Reshaping a minibinder against UreF

The starting design is a helical binder of 73 residues, modelled against urease accessory protein UreF from Rhodobacterales.

Target sequence: MPTEQSILTLSQWISPSYPVGSFTYSHGLEALVNLQWLGNADSLSEWLFNILQHGAARTDALFLAAAYKCNSDEALIEINRKARALASSQERLLEMDELGKAFKSVTEAVWPIEIDELVYPIAIGFCANVERIELNLTTSLYLQAYVSNLVSAAQRLMPLGQTEAQKIIKTLSPICLQVADETRDGNLDHIYSSVFISDIAAMKHETQVSRIFKT

Starting binder sequence: EKLSKKEREELKTVWDYFGPVPIYIIKKQGGKLTSEEIEALERLKRGELSDDEKDKLFISLEKKLEKYKKIIN

Predicted starting complex, target first:
């Protein structure tokens, strides 16, 4: 498939006008602003950097890549079951399900793809493979859309001008590329390693395994 | 010591959505989580904490995040 067509397809899927983009998941950001954990461009940029490196965006990238590399429907369903079990809360699981359901509904109507009931990053990874779109391109654009959506949400919650917003997105673009590269093998053991490694080392002295990062 | 209902709900929301991020911030500043805090965070995820237990947990974690909060304020 030509690279230009891949960019156009991904741009459509991740566009705010695609009928999944109106799901604003700003509850987390709103809580951060209300608690005064966010208040300016610098704190937002640092927070988004950590979400990409250590948080939900990285986890999404791993599941996207794992789904992309699946060899069977059975493997895909198992990856989805694992993603559902790893959800950080019932509220987060509901968001992932609603996005996945909306993506399936629209995408099946427009593309000749049959999509299982999948959480959003898994649905994207599967569809990108079916459409023969490169994995690194898919993950990179997914992560940049993730950042852009959270920056737009933050603009509604705190003083953040358009120039500052674009600077944050541009500054984090290399981090999106880095995370896409690091997650490209879809190795779900890396969920434990990206979150757990230093916690596991500390916990060996305390004789407990943290289940907050068990997924 | 007690949190308001609104503070408790908002802290739960932050930990539900972003839990790994505050943990890395604590560790980057030289802190660490106790076994009790780790177990409480797991119980929080499962909805198993009373309001008093949530308050104890969040107040303890907020102390470990106090340096970061001063930077952003």
């Amino acid at each position: 498939m030509p690279t230009e067509q891949s960019i156009l397809t991904l741009s459509q899927w991740i566009s705010p006008s695609y009928p999944v983009g109106s799901f604003t998941y700003s509850h987390g950001l709103e809580a951060l602003v209300n608690l005064q954990w966010l208040g300016n461009a610098d704190s937002l940029s640092e927070w988004l950097f950590n979400i990409l490196q250590h948080g939900a965006a990285r986890t999404d990238a791993l599941f996207l890549a794992a789904a992309y590399k699946c060899n069977s429907d059975e493997a895909l369903i198992e990856i989805n079951r694992k993603a559902r079990a790893l959800a950080s809360s019932q509220e987060r699981l509901l968001e992932m399900d609603e996005l996945g359901k909306a993506f399936k509904s629209v995408t099946e109507a427009v593309w000749p793809i049959e999509i299982d009931e999948l959480v959003y990053p898994i649905a994207i990874g599967f569809c990108a493979n079916v459409e023969r779109i490169e994995l690194n391109l898919t993950t990179s654009l997914y992560l940049q859309a993730y950042v852009s959506n959270l920056v737009s949400a933050a603009q509604r919650l705190m003083p953040l001008g358009q120039t500052e917003a674009q600077k944050i997105i541009k500054t984090l673009s290399p981090i999106c590329l880095q995370v896409a590269d690091e997650t490209r093998d879809g190795n779900l053991d890396h969920i434990y390693s990206s979150v757990f490694i230093s916690d596991i080392a500390a916990m060996k002295h305390e004789t407990q395994v943290s289940r907050i990062f068990k997924t | 010591e007690k949190l308001s209902k609104k503070e408790r709900e908002e802290l739960k929301t932050v930990w539900d959505y972003f839990g790994p991020v505050p943990i890395y911030i604590i560790k980057k500043q030289g802190g660490k989580l106790t076994s009790e805090e780790i177990e409480a965070l797991e119980r929080l995820k499962r909805g198993e904490l009373s309001d008093d237990e949530k308050d104890k947990l969040f107040i303890s974690l907020e102390k470990k995040l106090e340096k970061y909060k001063k930077i952003i304020n």

The binder's first helix lies along target residues His27 to Leu35, its second meets the target's Trp47 and His54, and its fourth rests against the target's Trp37. All structures and binding outcomes here are computed, not measured.

Would E42K/G47D tighten or loosen the binder's grip on the target?

Prediction: Tighten it. Neither original residue has a steady partner, and the new Lys42 only grazes target Ser198. The benefit may be indirect, as binder Lys27 and Ile38 gain contacts and binder Asp16 no longer sits near the like-charged target Glu91. Both replacements are kept, and each variant builds on the best design so far.

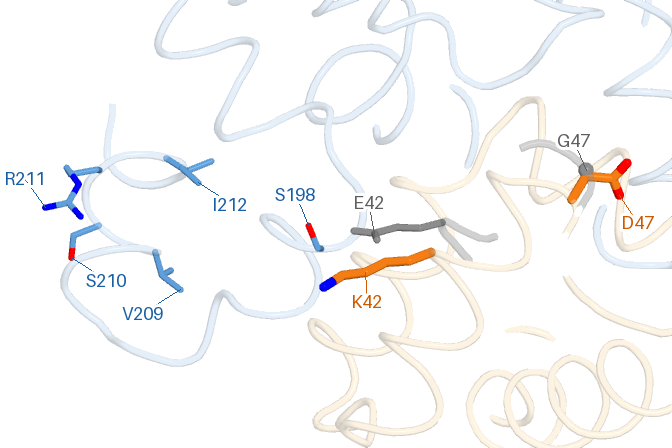
E42K/G47D with target Ser198 and Arg211, showing old side chains in gray, new ones in orange and target residues in blue. Each close-up shows one of several predicted models, with close polar atoms joined by dashes; the text goes by what most predictions agree on, which may be fewer bonds.

What is the effect of V14H/K45T on binding?

Prediction: Strongly negative. Binder Val14 had nestled against target Ala31, Leu32 and Trp37, and binder Lys45 against target Ser88. No reliable pose emerges. Polar histidine may suit that greasy patch poorly, though neither replacement is tested alone.

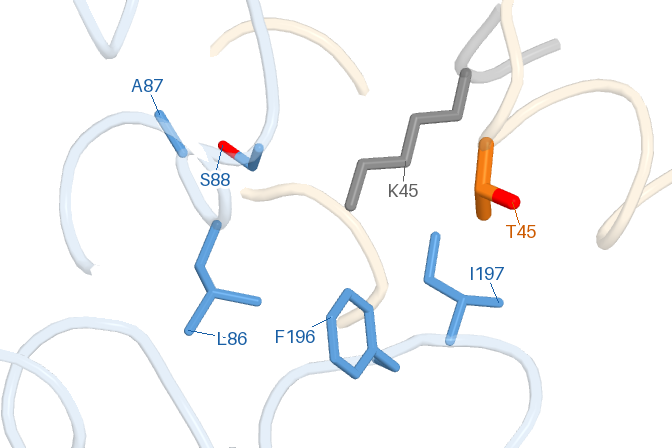
K45T overlaid on the earlier pose, with target Ser88 and Phe196.

Does binding rise after V14F/I23E?

Prediction: No, it falls. The larger Phe14 trades target Ala31 and Trp37 for Leu35 and Trp47. Glu23 gains hydrogen bonds to target Ile197 and Ser198 but loses Ile200. The pose shifts, perhaps to accommodate the ring.

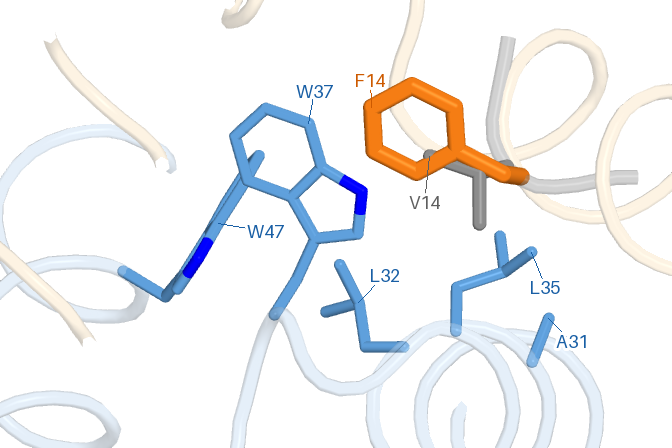
V14F with target Leu32, Leu35, Trp37 and Trp47.

Would Y24K/L65M strengthen or weaken the hold?

Prediction: Strengthen it. Lys24 keeps tyrosine's contact with target His54, and Met65 keeps leucine's with target Trp37. Binder Tyr68 gains a hydrogen bond to target Trp47, so the more flexible side chains may help neighbours settle. Both replacements carry forward.

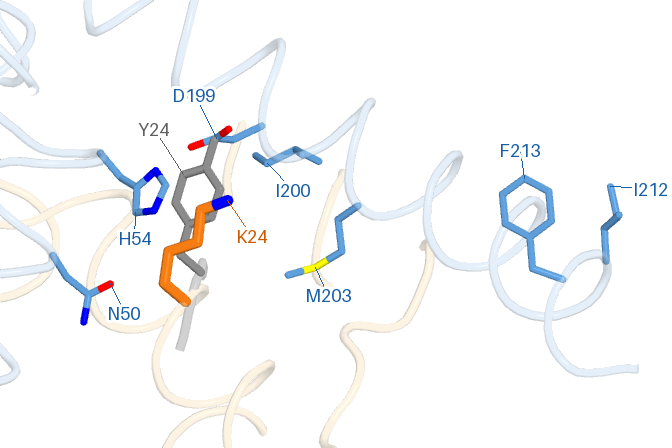
Y24K with target Asn50, His54 and Asp199.

How does E10A/D16Q affect binding?

Prediction: Very negatively. Ala10 touches target Leu35 but cannot make glutamate's hydrogen bond to target Asn34. Gln16 only brushes target Ser88 and Ser89, where aspartate had a backbone hydrogen bond and packing. Either loss could matter.

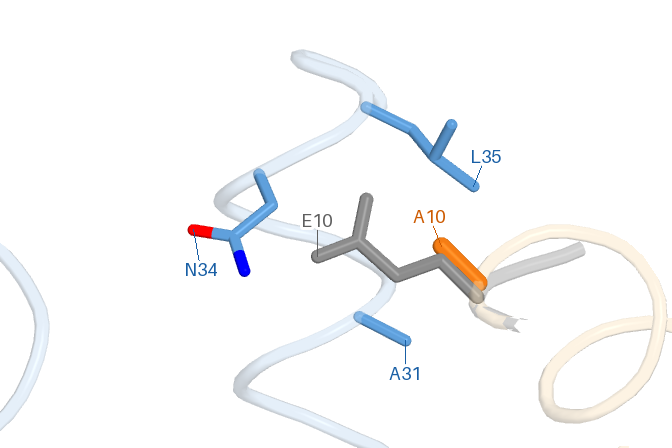
E10A with target Ala31, Asn34 and Leu35.

Does I23F/K69M increase binding?

Prediction: No, it falls sharply. Phe23 keeps target Phe196 and adds Met203, but Met69 only skims target Trp37, where lysine had rested. The binder shifts, and its Tyr68 loses hydrogen bonds to target Trp37 and Trp47, which may outweigh the added packing.

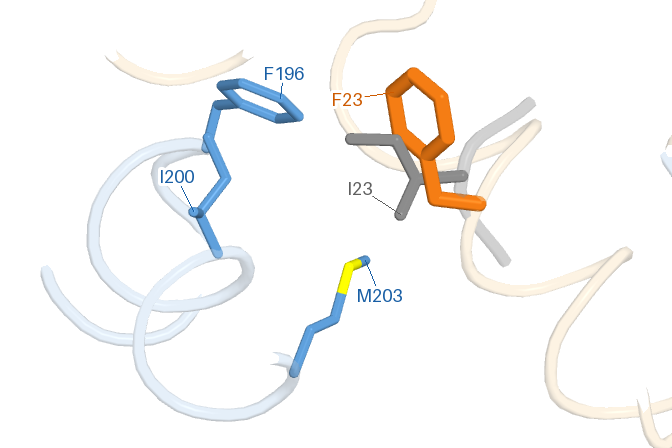
I23F with target Phe196, Ile200 and Met203.

Would W15F/D16Q/L44F tighten or loosen the grip?

Prediction: Tighten it. Phe15 settles against target Trp37, which the bulkier tryptophan hardly reached. Gln16 retains target Ser89 but loses the backbone bond to Ser88, and position 44 has no steady partner before or after. Better aromatic packing is a plausible cause, though it is not isolated. All three replacements are kept.

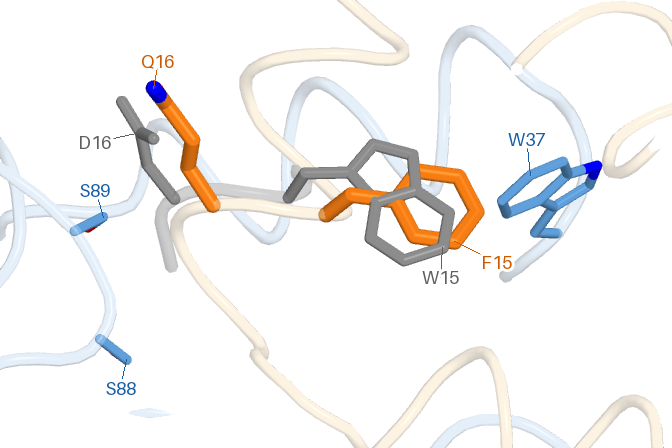
W15F/D16Q with target Trp37, Ser88 and Ser89.

What is the effect of E7K/E10A/G31N on binding?

Prediction: Negative. Lys7 gains contact with target Leu35, while position 31 stays off the interface. Ala10 keeps target Ala31 and Leu35 but loses Asn34, again suggesting that glutamate's hydrogen bond matters.

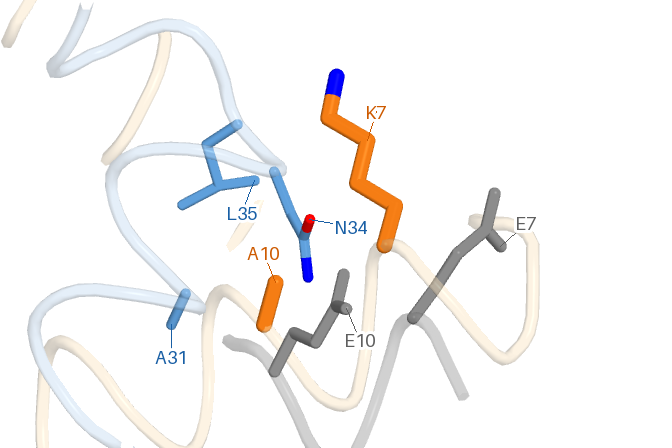
E7K/E10A with target Ala31, Asn34 and Leu35.

Does binding rise with P22L/K24Y/Y68F?

Prediction: No, it drops steeply. Leu22 adds contact with target Trp37, and Tyr24 adds a hydrogen bond to target His54. Phe68 lies against target Glu46 and Trp47 but lacks the hydroxyl for tyrosine's hydrogen bonds. That loss, along with a shifted pose, may cancel the gains and more.

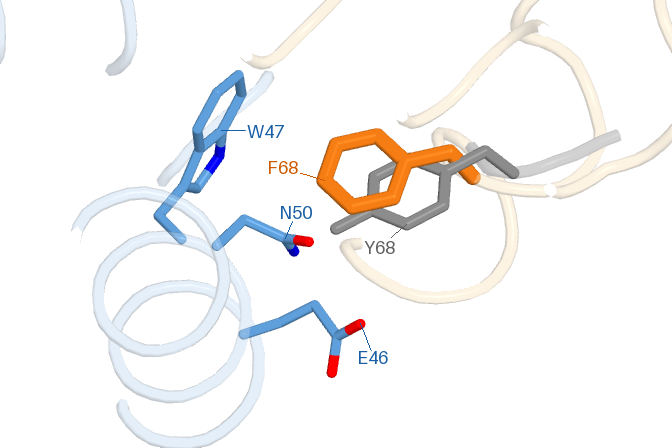
Y68F with target Glu46 and Trp47, the old binder overlaid on the new pose.

Would E10A/G31N firm up or loosen the hold?

Prediction: Loosen it. Position 31 still has no steady partner, and Ala10 again gives up target Asn34. The pose moves, taking binder Ile23 and Lys27 off target Met203, so Glu10 may help position the whole binder.

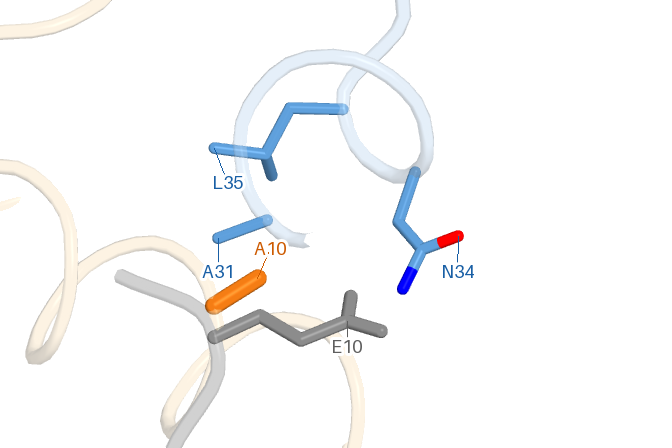
E10A beside target Ala31, Asn34 and Leu35.

What effect does E7K/E10A have on binding?

Prediction: A strongly negative one. Lys7 reaches target Leu35, but Ala10 loses target Asn34, and binder Tyr17 and Tyr68 lose hydrogen bonds to target Glu95 and Glu46, respectively. E10A is never tested alone, yet its repeated setbacks suggest that the glutamate is worth keeping.

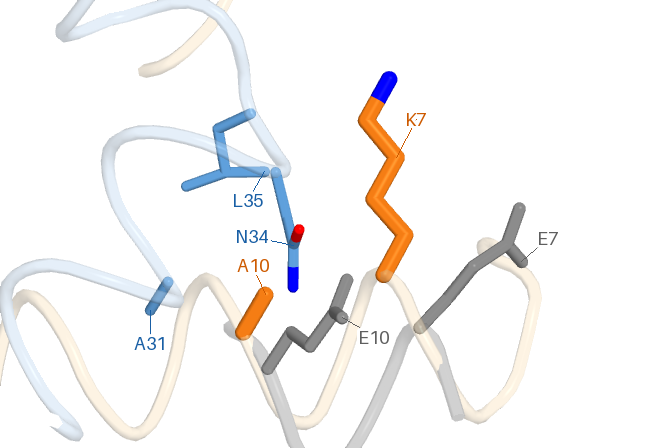
E7K/E10A beside target Asn34 and Leu35.

Does binding improve after M65R/Y68A?

Prediction: No, it falls a long way. Arg65 stays on target Trp37 and adds hydrogen bonds to the target backbone at Leu35 and Gln36. Ala68 loses tyrosine's contacts with target Trp37, Glu46 and Trp47, and the pose shifts. Alanine is probably too short to bridge them.

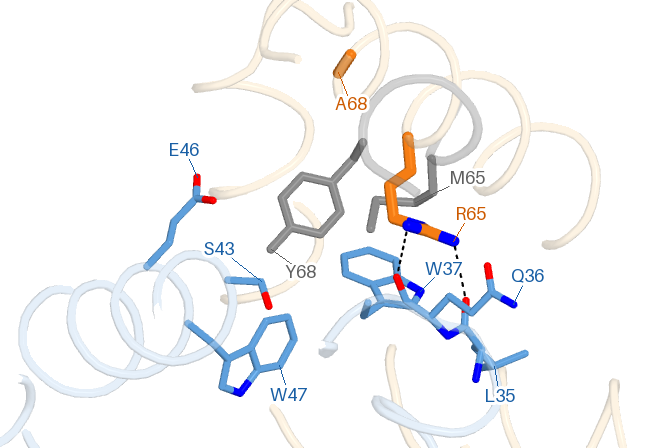
M65R/Y68A with target Gln36, Trp37, Glu46 and Trp47.

Would K42I/E62Q tighten or slacken the grip?

Prediction: Slacken it. Ile42 meets target Ile200, where lysine had no lasting contact, and Gln62 rests on target Trp37 as glutamate did. Binder Lys24 gains a salt bridge to target Asp199, while binder Asn73 loses its hydrogen bond to target Gln36. These mixed changes do not explain the decline.

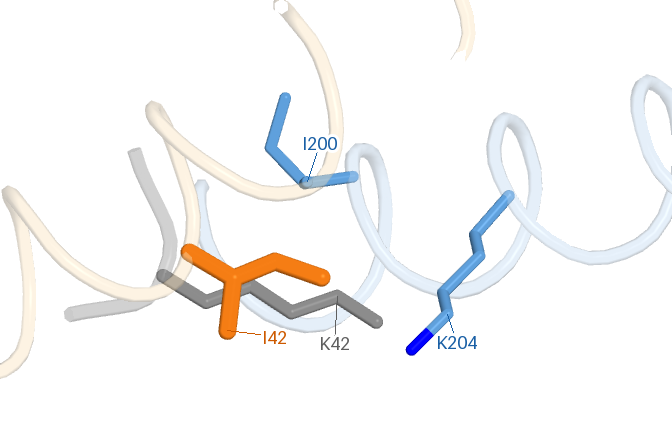
K42I with target Ile200 and Lys204.

What is the effect of V21L/I23W on binding?

Prediction: Strongly negative. Leu21 keeps target Trp47, Asn50 and Ile51 and adds His54, whereas Trp23 leaves target Met203 and scarcely reaches Ile200. The extra bulk may displace the binder, whose Val14 and Phe15 both come away from target Trp37.

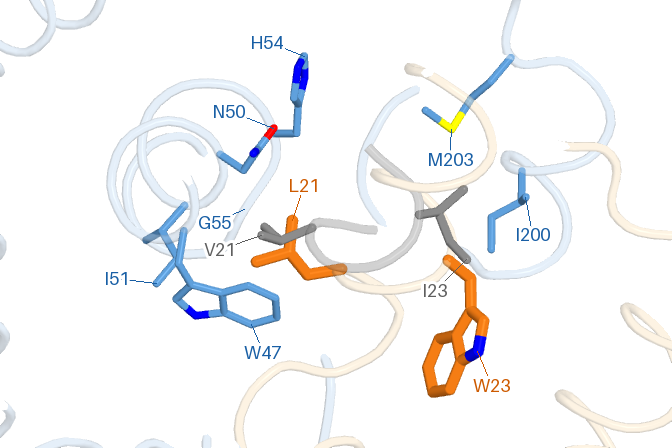
V21L/I23W with target Trp47, His54, Ile200 and Met203.

Does T13I/Y17D/F18D raise binding?

Prediction: No, it falls sharply. Binder Thr13 had touched target His27 and Ala31, binder Tyr17 had hydrogen-bonded to target Glu95, and binder Phe18 had covered target Gly28, Leu32, Trp47 and Ile51. The variant cannot be placed with confidence. The aspartates probably bring charge onto a nonpolar surface and close to a like charge.

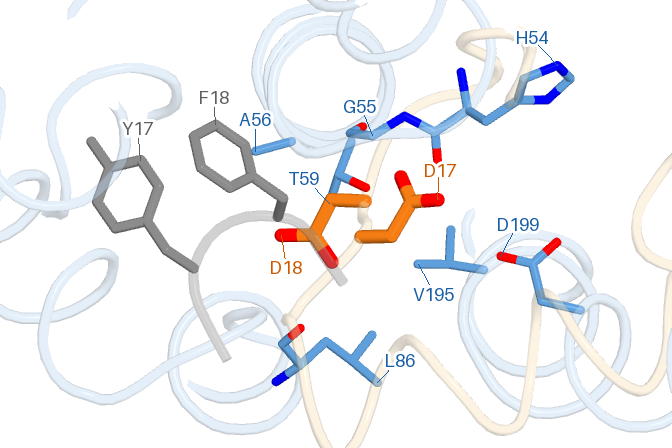
Y17D/F18D overlaid on the earlier pose, with target His54, Leu86 and Asp199.

Would L33R/L41M tighten or loosen the hold?

Prediction: Loosen it greatly. Neither leucine steadily touches the target, and the variant has no dependable pose, so contacts offer no explanation. The leucines may support the binder's own fold.

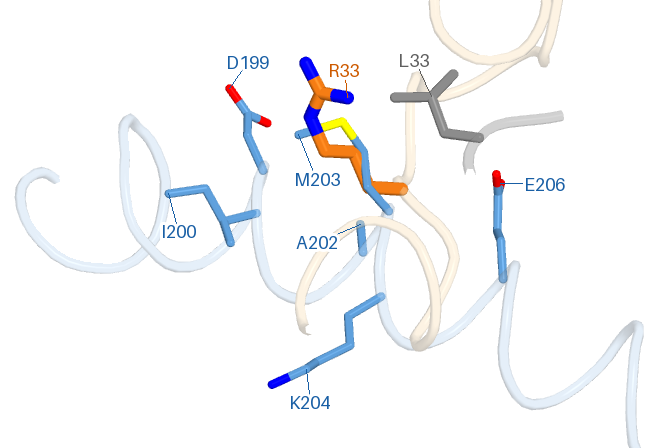
L33R overlaid on the earlier pose, with target Met203, Lys204 and Glu206.

The best design overall carries W15F/D16Q/Y24K/E42K/L44F/G47D/L65M. Its interface is modelled with confidence, and it is predicted to bind far better than the starting design.

Final binder sequence: EKLSKKEREELKTVFQYFGPVPIKIIKKQGGKLTSEEIEALKRFKRDELSDDEKDKLFISLEKKMEKYKKIIN

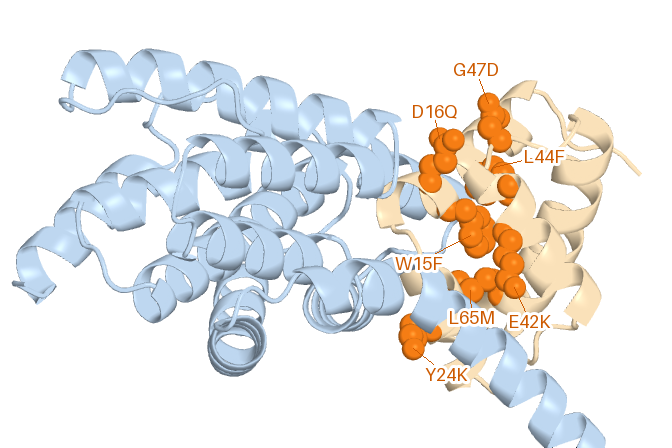
The final complex, with the target in pale blue, the binder in pale orange and side chains that differ from the start as orange spheres.

Against this target, the predictions favor close nonpolar cover of its Leu32, Trp37, Trp47 and Ile51. The binder supplies this through compact Val14, Val21 and Pro22, aromatic Phe15 and Phe18, and flexible Met65. Around that patch they favor hydrogen-bonding side chains: binder Glu10 for target Asn34, binder Tyr17 for target Glu95, and binder Tyr68 for target Glu46 and Trp47.

Because the replacements come in groups, advice on any one position is an inference. On the binder, the predictions favor avoiding extra bulk at 14, 21 and 23, polar or charged groups at 14 and 18, loss of the hydrogen-bonding groups at 10, 17 and 68, and disturbance of Leu33 and Leu41, even though these two lie outside the interface.